# Binder swaps against ATP synthase subunit delta

The target is ATP synthase subunit delta from Candidatus Magasanikbacteria.

Target sequence: MKKNSNKQYARALHKVTTDLTGKNLEQVLENFVLLLSRDRKLKQANNIIKEFVDYADKLAGIVKIEITIAEKISGELLEKIKKHFGDKVSAETKIDPSILGGIKIFMGDKILDASLKTQLLKFKKGLCQ

Starting minibinder: MSLIEIIENIIEAYEILKGILEREARRLREAGDYGDLEDLEEAIQSLRVAIRREKAFIRYLRRQEQ

Here is the predicted structure of the unmutated complex.
């Protein structure tokens, strides 16, 4: 199988979730699972489902970030960070006193890269990476 | 359609898919076909995590609107 087939299946799953509801949706999803189970491809099904979740997030235009910081973040600072990422941002903050004075920002499974660090230095908490 | 409604529709699809996978896992277990159960359970766990995260996200968004 070519490496892109999982992404193609994930896009098809997303389309059916937008086009169908209720029992019709359930029937299509059941046929998908049973097909892969019959063909002994449940490892592929797992990968397709992971791609489906990622694709659904991207199409909704939702940017999901997790902010880990040593002490409570002010509402003003939180809003400035969110504005950097866009208009449709879900930010979850976690307070972890063991990180000595730093901020960690994750977007999905990725850590904030160095180019964004320059823009965040204005918050006086800078990223040490 | 609002951002919350979009996410609620996605959660519904995740819950339907998870239920289907859970039924298939029971079927394979009862049939003694253990070879694919680990992959199936991993998919179920991925959906469980995604559902929990999206529900937490909706609670966060609703607090922002109050």
């Amino acid at each position: 199988m070519k490496k892109n087939s999982n992404k193609q299946y994930a896009r098809a799953l997303h389309k059916v979730t937008t086009d169908l509801t209720g029992k019709n949706l359930e029937q299509v999803l059941e046929n998908f699972v049973l097909l892969l189970s019959r063909d002994r491809k449940l490892k592929q099904a797992n990968n397709i489902i992971k791609e489906f979740v990622d694709y659904a997030d991207k199409l909704a235009g939702i940017v999901k970030i997790e902010i880990t910081i040593a002490e409570k973040i002010s509402g003003e600072l939180l809003e400035k960070i969110k504005k950097h990422f866009g208009d449709k941002v879900s930010a979850e903050t976690k307070i972890d006193p063991s990180i000595l004075g730093g901020i960690k920002i994750f977007m999905g499974d990725k850590i904030l890269d160095a180019s964004l660090k320059t823009q965040l230095l204005k918050f006086k908490k800078g990223l040490c990476q | 359609m609002s951002l919350i409604e979009i996410i609620e529709n996605i959660i519904e699809a995740y819950e339907i898919l998870k239920g289907i996978l859970e039924r298939e896992a029971r079927r394979l277990r009862e049939a003694g076909d253990y070879g694919d159960l680990e992959d199936l359970e991993e998919a179920i766990q991925s959906l469980r995590v995604a559902i929990r995260r999206e529900k937490a996200f909706i609670r966060y968004l609703r607090r922002q609107e109050q």

Every structure and binding outcome here is a computer prediction, not a measurement.

## Glu54→Thr

Problem: Glu54, on the binder's second helix, sits near another negative charge, target Asp57. Could Glu54→Thr boost affinity?

Solution: No, predicted binding stays level, and the starting design is kept. Threonine removes the like-charge pairing but finds no steady partner, while binder Leu3 and Ile7 meet target Ala60. The repulsion probably costs little.

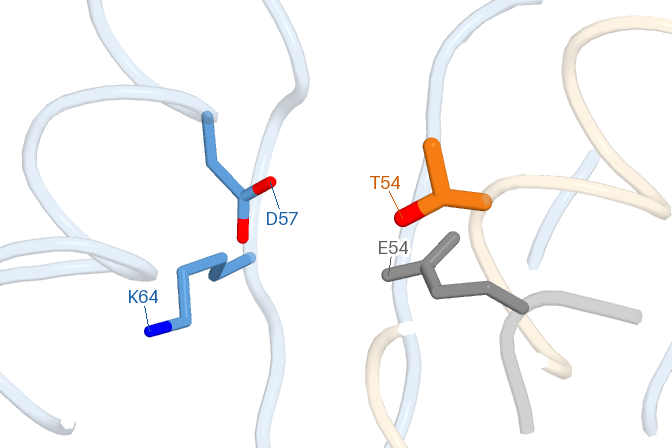
Glu54→Thr, with the old side chain gray, the new one orange, and target Asp57 and Lys64 blue. Dashes in these pictures mark polar contacts in a single prediction; some don't hold up in repeat predictions, and the text doesn't count them.

## Glu54→Val + Phe57→His

Problem: One turn beyond Glu54, binder Phe57 rests on target Ile62. Does Glu54→Val + Phe57→His make the binder less effective?

Solution: No, it is predicted to be about equally effective, and the pair is not kept. Val54 grazes target Asp57, and His57 lies against target Lys88, perhaps trading one modest contact for another.

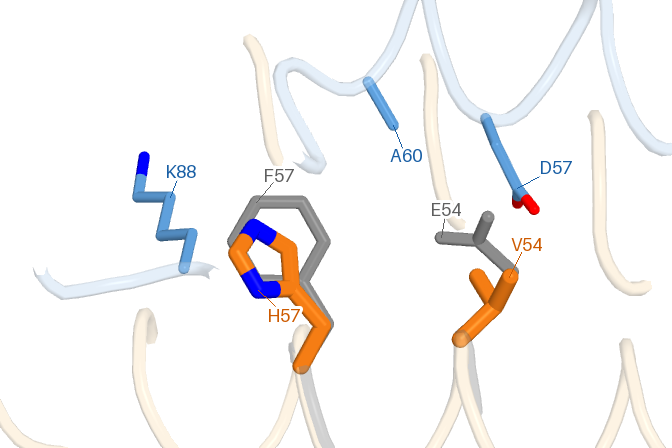
Glu54→Val + Phe57→His near target Asp57, Ala60 and Lys88, with the old binder overlaid on the new pose.

## Gln64→Arg

Problem: Binder Gln64, near the end of the second helix, has no lasting contact with the target. Does Gln64→Arg weaken binding?

Solution: No, modelled binding looks unaffected, and glutamine stays. Arginine only brushes target Lys83, His84 and Gly86, probably too lightly to matter.

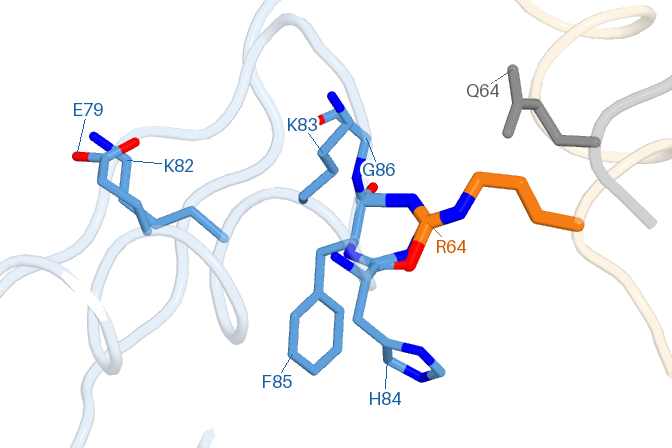
Gln64→Arg with target Lys83, His84 and Gly86.

## Arg53→Ile

Problem: Arg53, on the binder's second helix, lies close to target Lys64, which is also positive. Would Arg53→Ile be a step backward?

Solution: Yes, predicted binding worsens sharply, so arginine stays. The variant cannot be placed reliably on the target, leaving no contacts to explain the loss. Arginine's reach and polarity may outweigh the nearby repulsion.

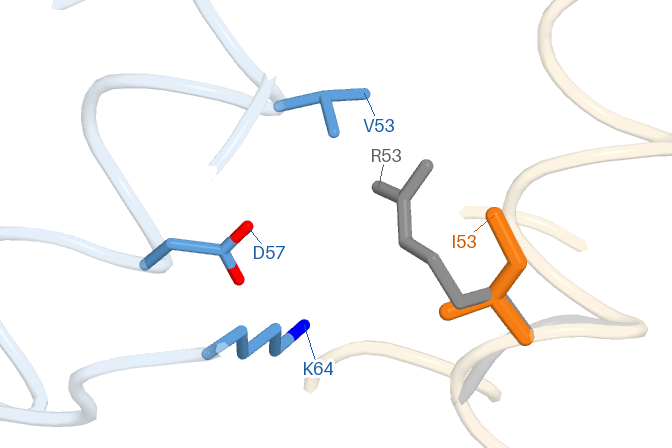
Arg53→Ile overlaid on the earlier pose, with target Val53, Asp57 and Lys64.

## Ala43→Gln + Leu47→Trp

Problem: Midway along the binder's second helix, Ala43 touches target Asn46 and Leu47 touches target Ile49. What is Ala43→Gln + Leu47→Trp likely to do to binding?

Solution: It is predicted to diminish it greatly, and the pair is dropped. No dependable bound arrangement emerges. Both side chains grow, so crowding is plausible, though neither can be blamed alone.

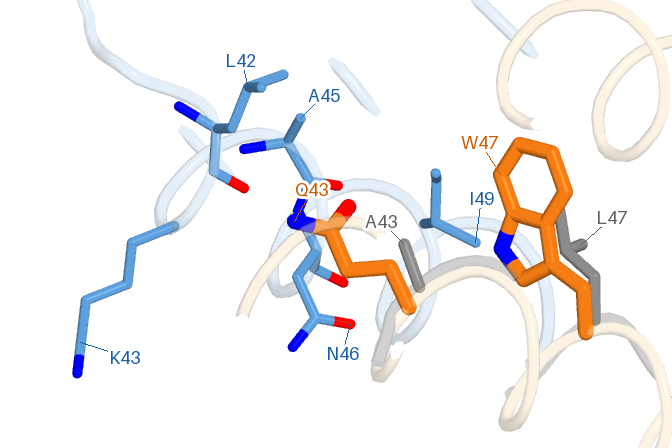
Ala43→Gln + Leu47→Trp overlaid on the earlier pose, with target Asn46 and Ile49.

## Asp39→Gly + Ser46→Thr

Problem: On the binder's second helix, Asp39 lies against target Leu42 and Lys43, while Ser46 skims target Asn46 and Lys50. Could Asp39→Gly + Ser46→Thr boost affinity?

Solution: Yes, predicted binding improves, making this the best design so far. Thr46 hydrogen-bonds to target Asn46 and presses against Ile49 and Lys50, while Gly39 only grazes that asparagine. Binder Arg23 loses its salt bridge to target Glu26. Threonine's extra methyl group may tighten the fit, but either swap could be responsible.

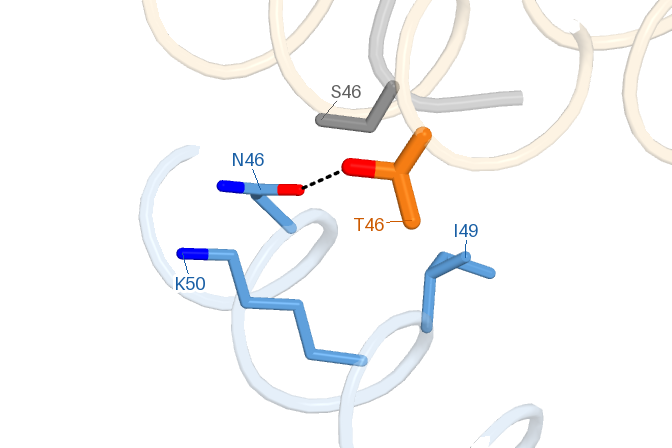
Ser46→Thr with target Asn46, Ile49 and Lys50.

## Glu42→Ile + Phe57→Glu

Problem: On the same helix, Glu42 hydrogen-bonds to target Asn46, and Phe57 contacts target Ile62. Does Glu42→Ile + Phe57→Glu render the binder less effective?

Solution: No, it is computed to bind about as well, and neither swap is adopted. Ile42 still touches target Asn46, though binder Thr46 loses its hydrogen bond there, and Glu57 skims target Val89 and Ser90. Both positions seem tolerant.

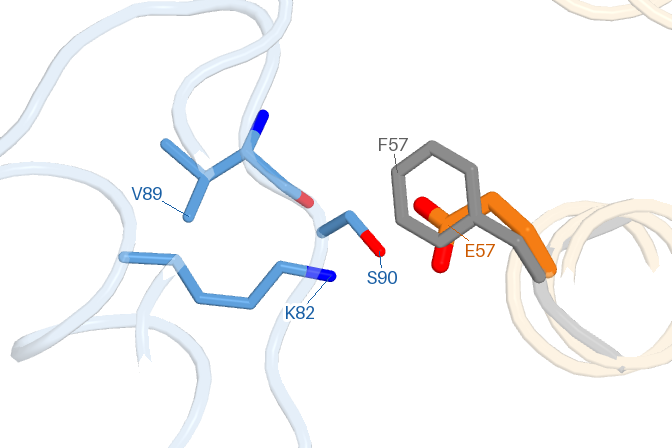
Phe57→Glu near target Lys82, Val89 and Ser90, with the old binder overlaid on the new pose.

## Asp33→Glu

Problem: Asp33, in the binder's loop, forms a salt bridge with target Arg40. Does Asp33→Glu weaken binding?

Solution: No, predicted binding looks unchanged, and aspartate stays. The longer glutamate keeps the charge but loses the bridge, which suggests that this pairing contributes little.

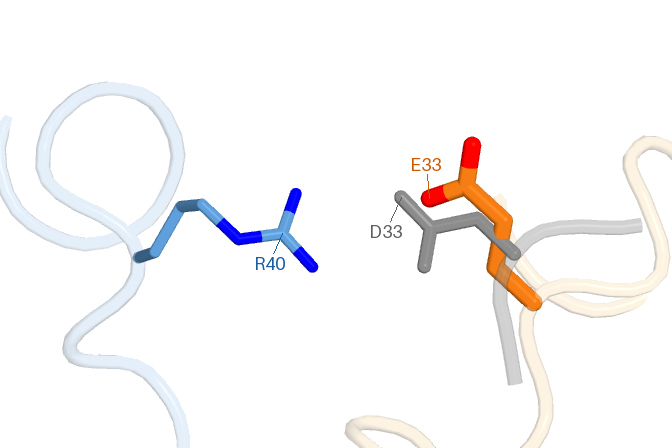
Asp33→Glu with target Arg40.

## Arg27→Lys

Problem: Arg27, on the binder's first helix, hydrogen-bonds to target Ser37. Would Arg27→Lys be a step backward?

Solution: No, the prediction is more like standing still, so arginine remains. Lysine makes no steady contact. The lost bond may be worth little because water can take its place.

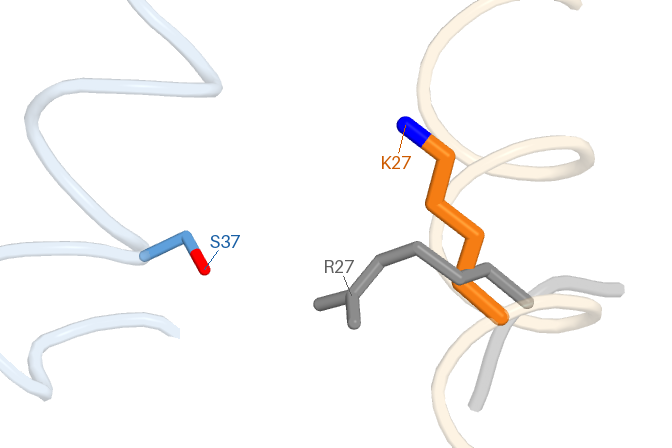
Arg27→Lys with target Ser37.

## Leu40→Phe + Glu54→Met

Problem: On the binder's second helix, Leu40 rests on target Leu42, and Glu54 still neighbors target Asp57. What is Leu40→Phe + Glu54→Met likely to do to binding?

Solution: It is expected to diminish it severely, and the pair is discarded. Phe40 keeps the contact with target Leu42, Met54 brushes target Asp57, and binder Leu17 gains target Phe32. These contacts neither explain the drop nor single out a swap.

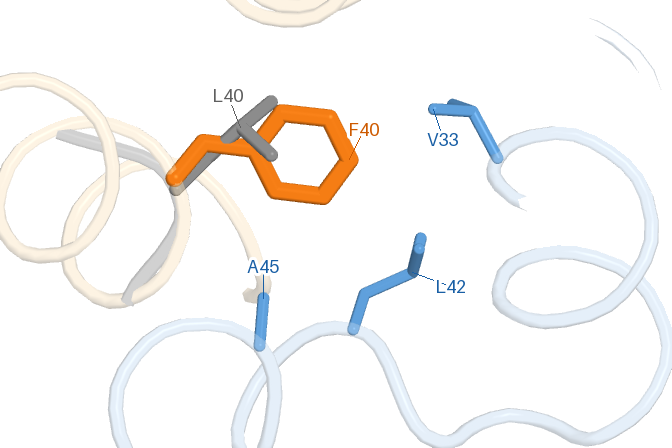
Leu40→Phe near target Val33, Leu42 and Ala45, with the old binder overlaid on the new pose.

## Arg27→Gln + Leu47→Tyr

Problem: Binder Arg27 bonds to target Ser37, and binder Leu47 sits against target Ile49. Could Arg27→Gln + Leu47→Tyr boost affinity?

Solution: No, predicted binding falls steeply, with no trustworthy placement, and neither swap is kept. Position 27 has already tolerated losing its bond, so suspicion falls on the bulky ring at 47, although this step does not isolate it.

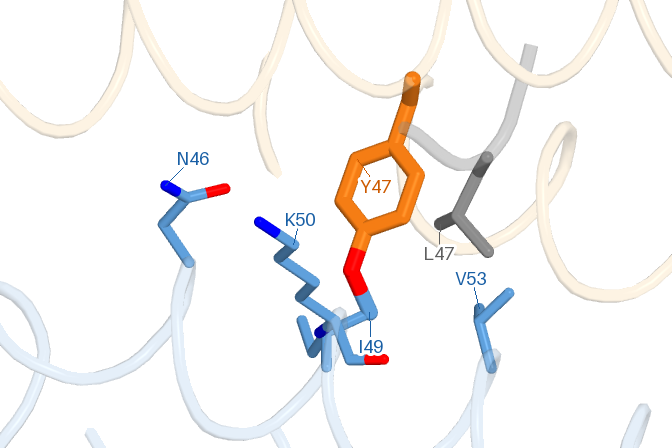
Leu47→Tyr with target Asn46, Ile49, Lys50 and Val53.

## Glu42→Ile + Arg53→Thr

Problem: Binder Glu42 bonds to target Asn46, while binder Arg53, still near target Lys64, now forms a salt bridge with target Asp57. Does Glu42→Ile + Arg53→Thr make the binder less effective?

Solution: Yes, it is predicted to be less effective and is set aside. Ile42 touches target Asn46, binder Thr46 loses its bond there, and Thr53 scarcely reaches target Ser90. Since Ile42 is tolerated in another pair, losing arginine is the likelier cause.

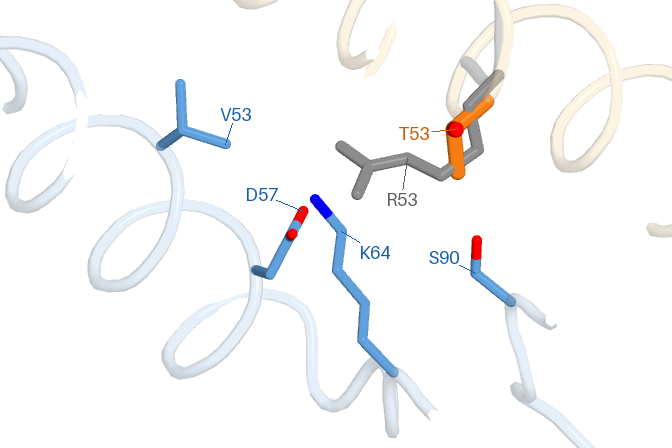
Arg53→Thr with target Asp57, Lys64 and Ser90.

## Ile16→Arg + Leu17→Trp

Problem: On the binder's first helix, Ile16 touches target Leu25, Glu26 and Leu29, and Leu17 touches target Ile49 and Phe52. Does Ile16→Arg + Leu17→Trp weaken binding?

Solution: No, it strengthens predicted binding and gives the best design so far. Trp17 keeps leucine's partners and adds target Leu13, Leu29 and Phe32. Arg16 lies along target Gly22 and Leu25 and forms a salt bridge with Glu26. The large indole ring plausibly fills a hydrophobic pocket, though this step alone cannot divide the credit.

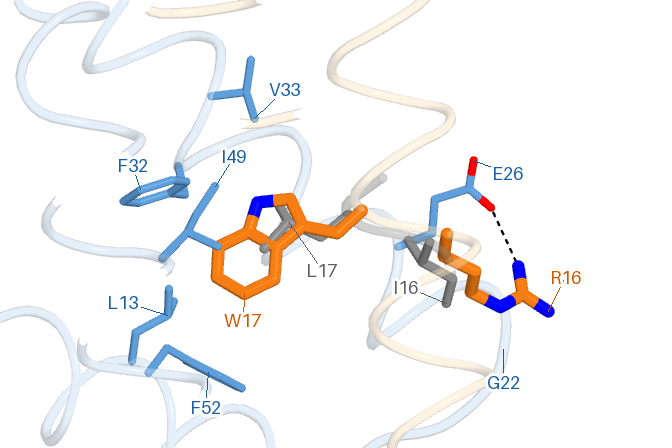
Ile16→Arg + Leu17→Trp with target Leu13, Glu26, Phe32, Ile49 and Phe52.

## Arg16→Lys + Leu40→Phe

Problem: Binder Arg16 pairs with target Glu26, and binder Leu40 contacts target Leu42. Would Arg16→Lys + Leu40→Phe be a step backward?

Solution: No, computed binding stands still, and the pair is not adopted. Lys16 touches target Leu25 but loses the salt bridge, and Phe40 meets target Ser37 and Leu42. Phenylalanine is tolerated here, so the earlier drop may reflect Met54 or the different surrounding sequence.

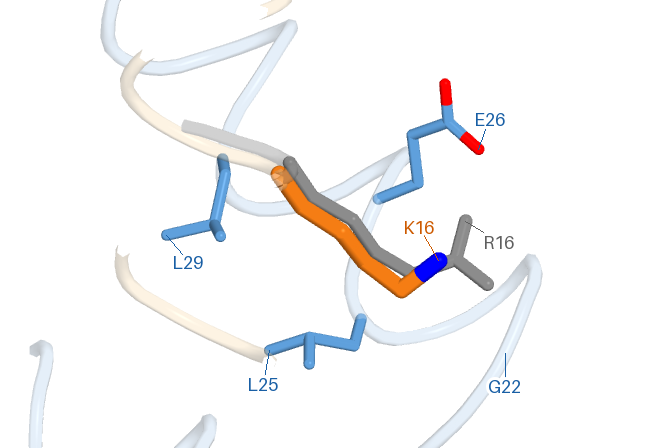
Arg16→Lys with target Gly22, Leu25 and Glu26.

## Leu47→Gln

Problem: Binder Leu47 still nestles against target Ile49. What is Leu47→Gln likely to do to binding?

Solution: It is predicted to diminish it drastically, so leucine stays. No reliable complex is available to inspect. Together with the tryptophan and tyrosine variants, this single swap suggests that the site needs a nonpolar side chain of moderate size.

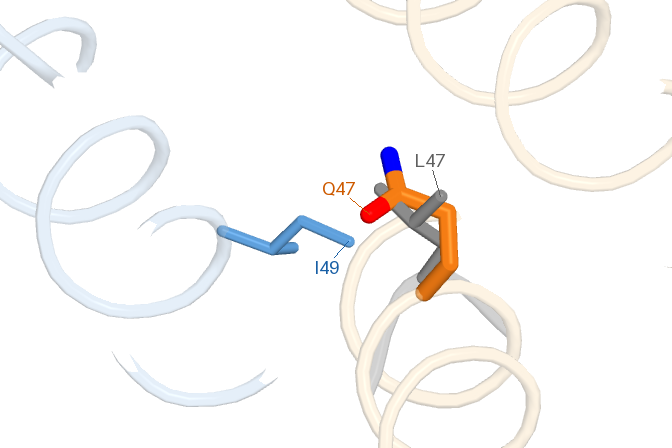
Leu47→Gln with target Ile49.

## Arg16→Ile

Problem: Binder Arg16 contacts target Gly22, Leu25 and Glu26. Could Arg16→Ile, restoring the starting residue, boost affinity?

Solution: No, modelled binding stays level, and arginine is retained. Ile16 gives up the salt bridge and rests on target Leu25, Glu26 and Leu29. Because Trp17 remains, this points to tryptophan as the source of that pair's gain.

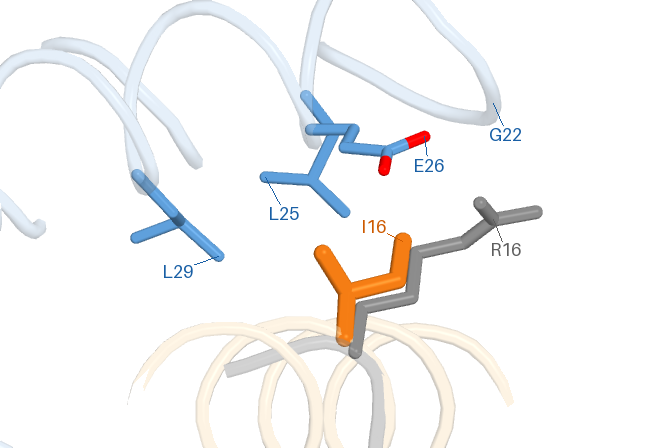
Arg16→Ile with target Leu25, Glu26 and Leu29.

## Glu24→Ala + Tyr60→Thr

Problem: Glu24, on the binder's first helix, touches target Val33 and hydrogen-bonds to Ser37. Tyr60, on its second, grazes target Glu79 and Lys82. Does Glu24→Ala + Tyr60→Thr render the binder less effective?

Solution: Yes, it is predicted to be far less effective, and both swaps are dropped. Ala24 hardly reaches target Val33, and Thr60 only skims target Lys82. Binder Ile20 also loses target Val33. Shrinking both side chains may loosen the fit, but their effects cannot be separated.

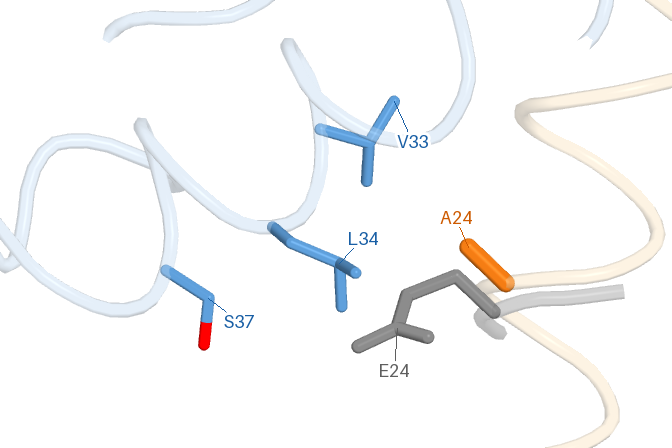
Glu24→Ala with target Val33, Leu34 and Ser37.

## Ala50→Ile

Problem: Ala50, on the binder's second helix, touches target Val53. Does Ala50→Ile weaken binding?

Solution: No, it strengthens predicted binding, and the swap is kept. Isoleucine meets the same valine, probably burying more nonpolar surface. Elsewhere, binder Leu3 gains target Ile62, binder Glu12 hydrogen-bonds to the backbone of target Gly22, and binder Arg53 forms a salt bridge with target Glu66.

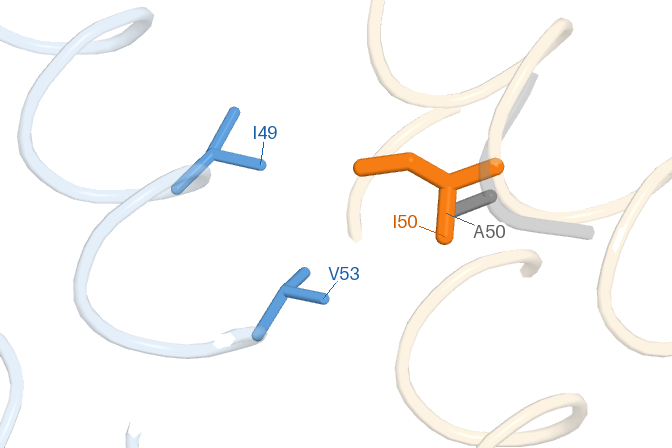
Ala50→Ile with target Ile49 and Val53.

## What does this target want from a binder?

The best design overall carries Ile16→Arg + Leu17→Trp + Asp39→Gly + Ser46→Thr + Ala50→Ile. Its interface is modelled with confidence, and its predicted binding is far better than the starting design's.

Final sequence: MSLIEIIENIIEAYERWKGILEREARRLREAGDYGDLEGLEEAIQTLRVIIRREKAFIRYLRRQEQ

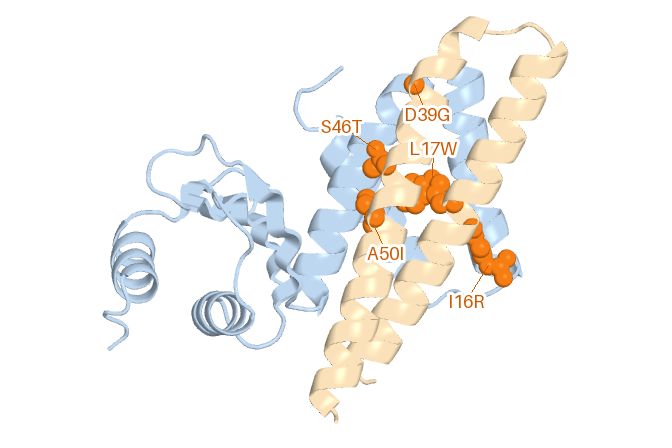
The final complex, with the target pale blue, the binder pale orange, and side chains that differ from the start as orange spheres.

The predictions favor a hydrophobic core spanning both binder helices: tryptophan at 17 among target Leu13, Leu29, Phe32, Ile49 and Phe52, leucine at 47 against target Ile49, and isoleucine at 50 against target Val53.

Around that core, they favor a long, positive arginine at binder position 53, which ends up pairing with target Glu66 and Glu92. They also favor binder Gly39 with Thr46, tested only together, with the threonine bonding to target Asn46. Binder positions 16, 27, 33, 42, 57 and 64 appear more forgiving.

The predictions argue against shortening binder Arg53 to isoleucine or threonine, and against replacing Leu47 with glutamine or, probably, a large aromatic residue. They also disfavor the pairs Glu24→Ala + Tyr60→Thr and Leu40→Phe + Glu54→Met.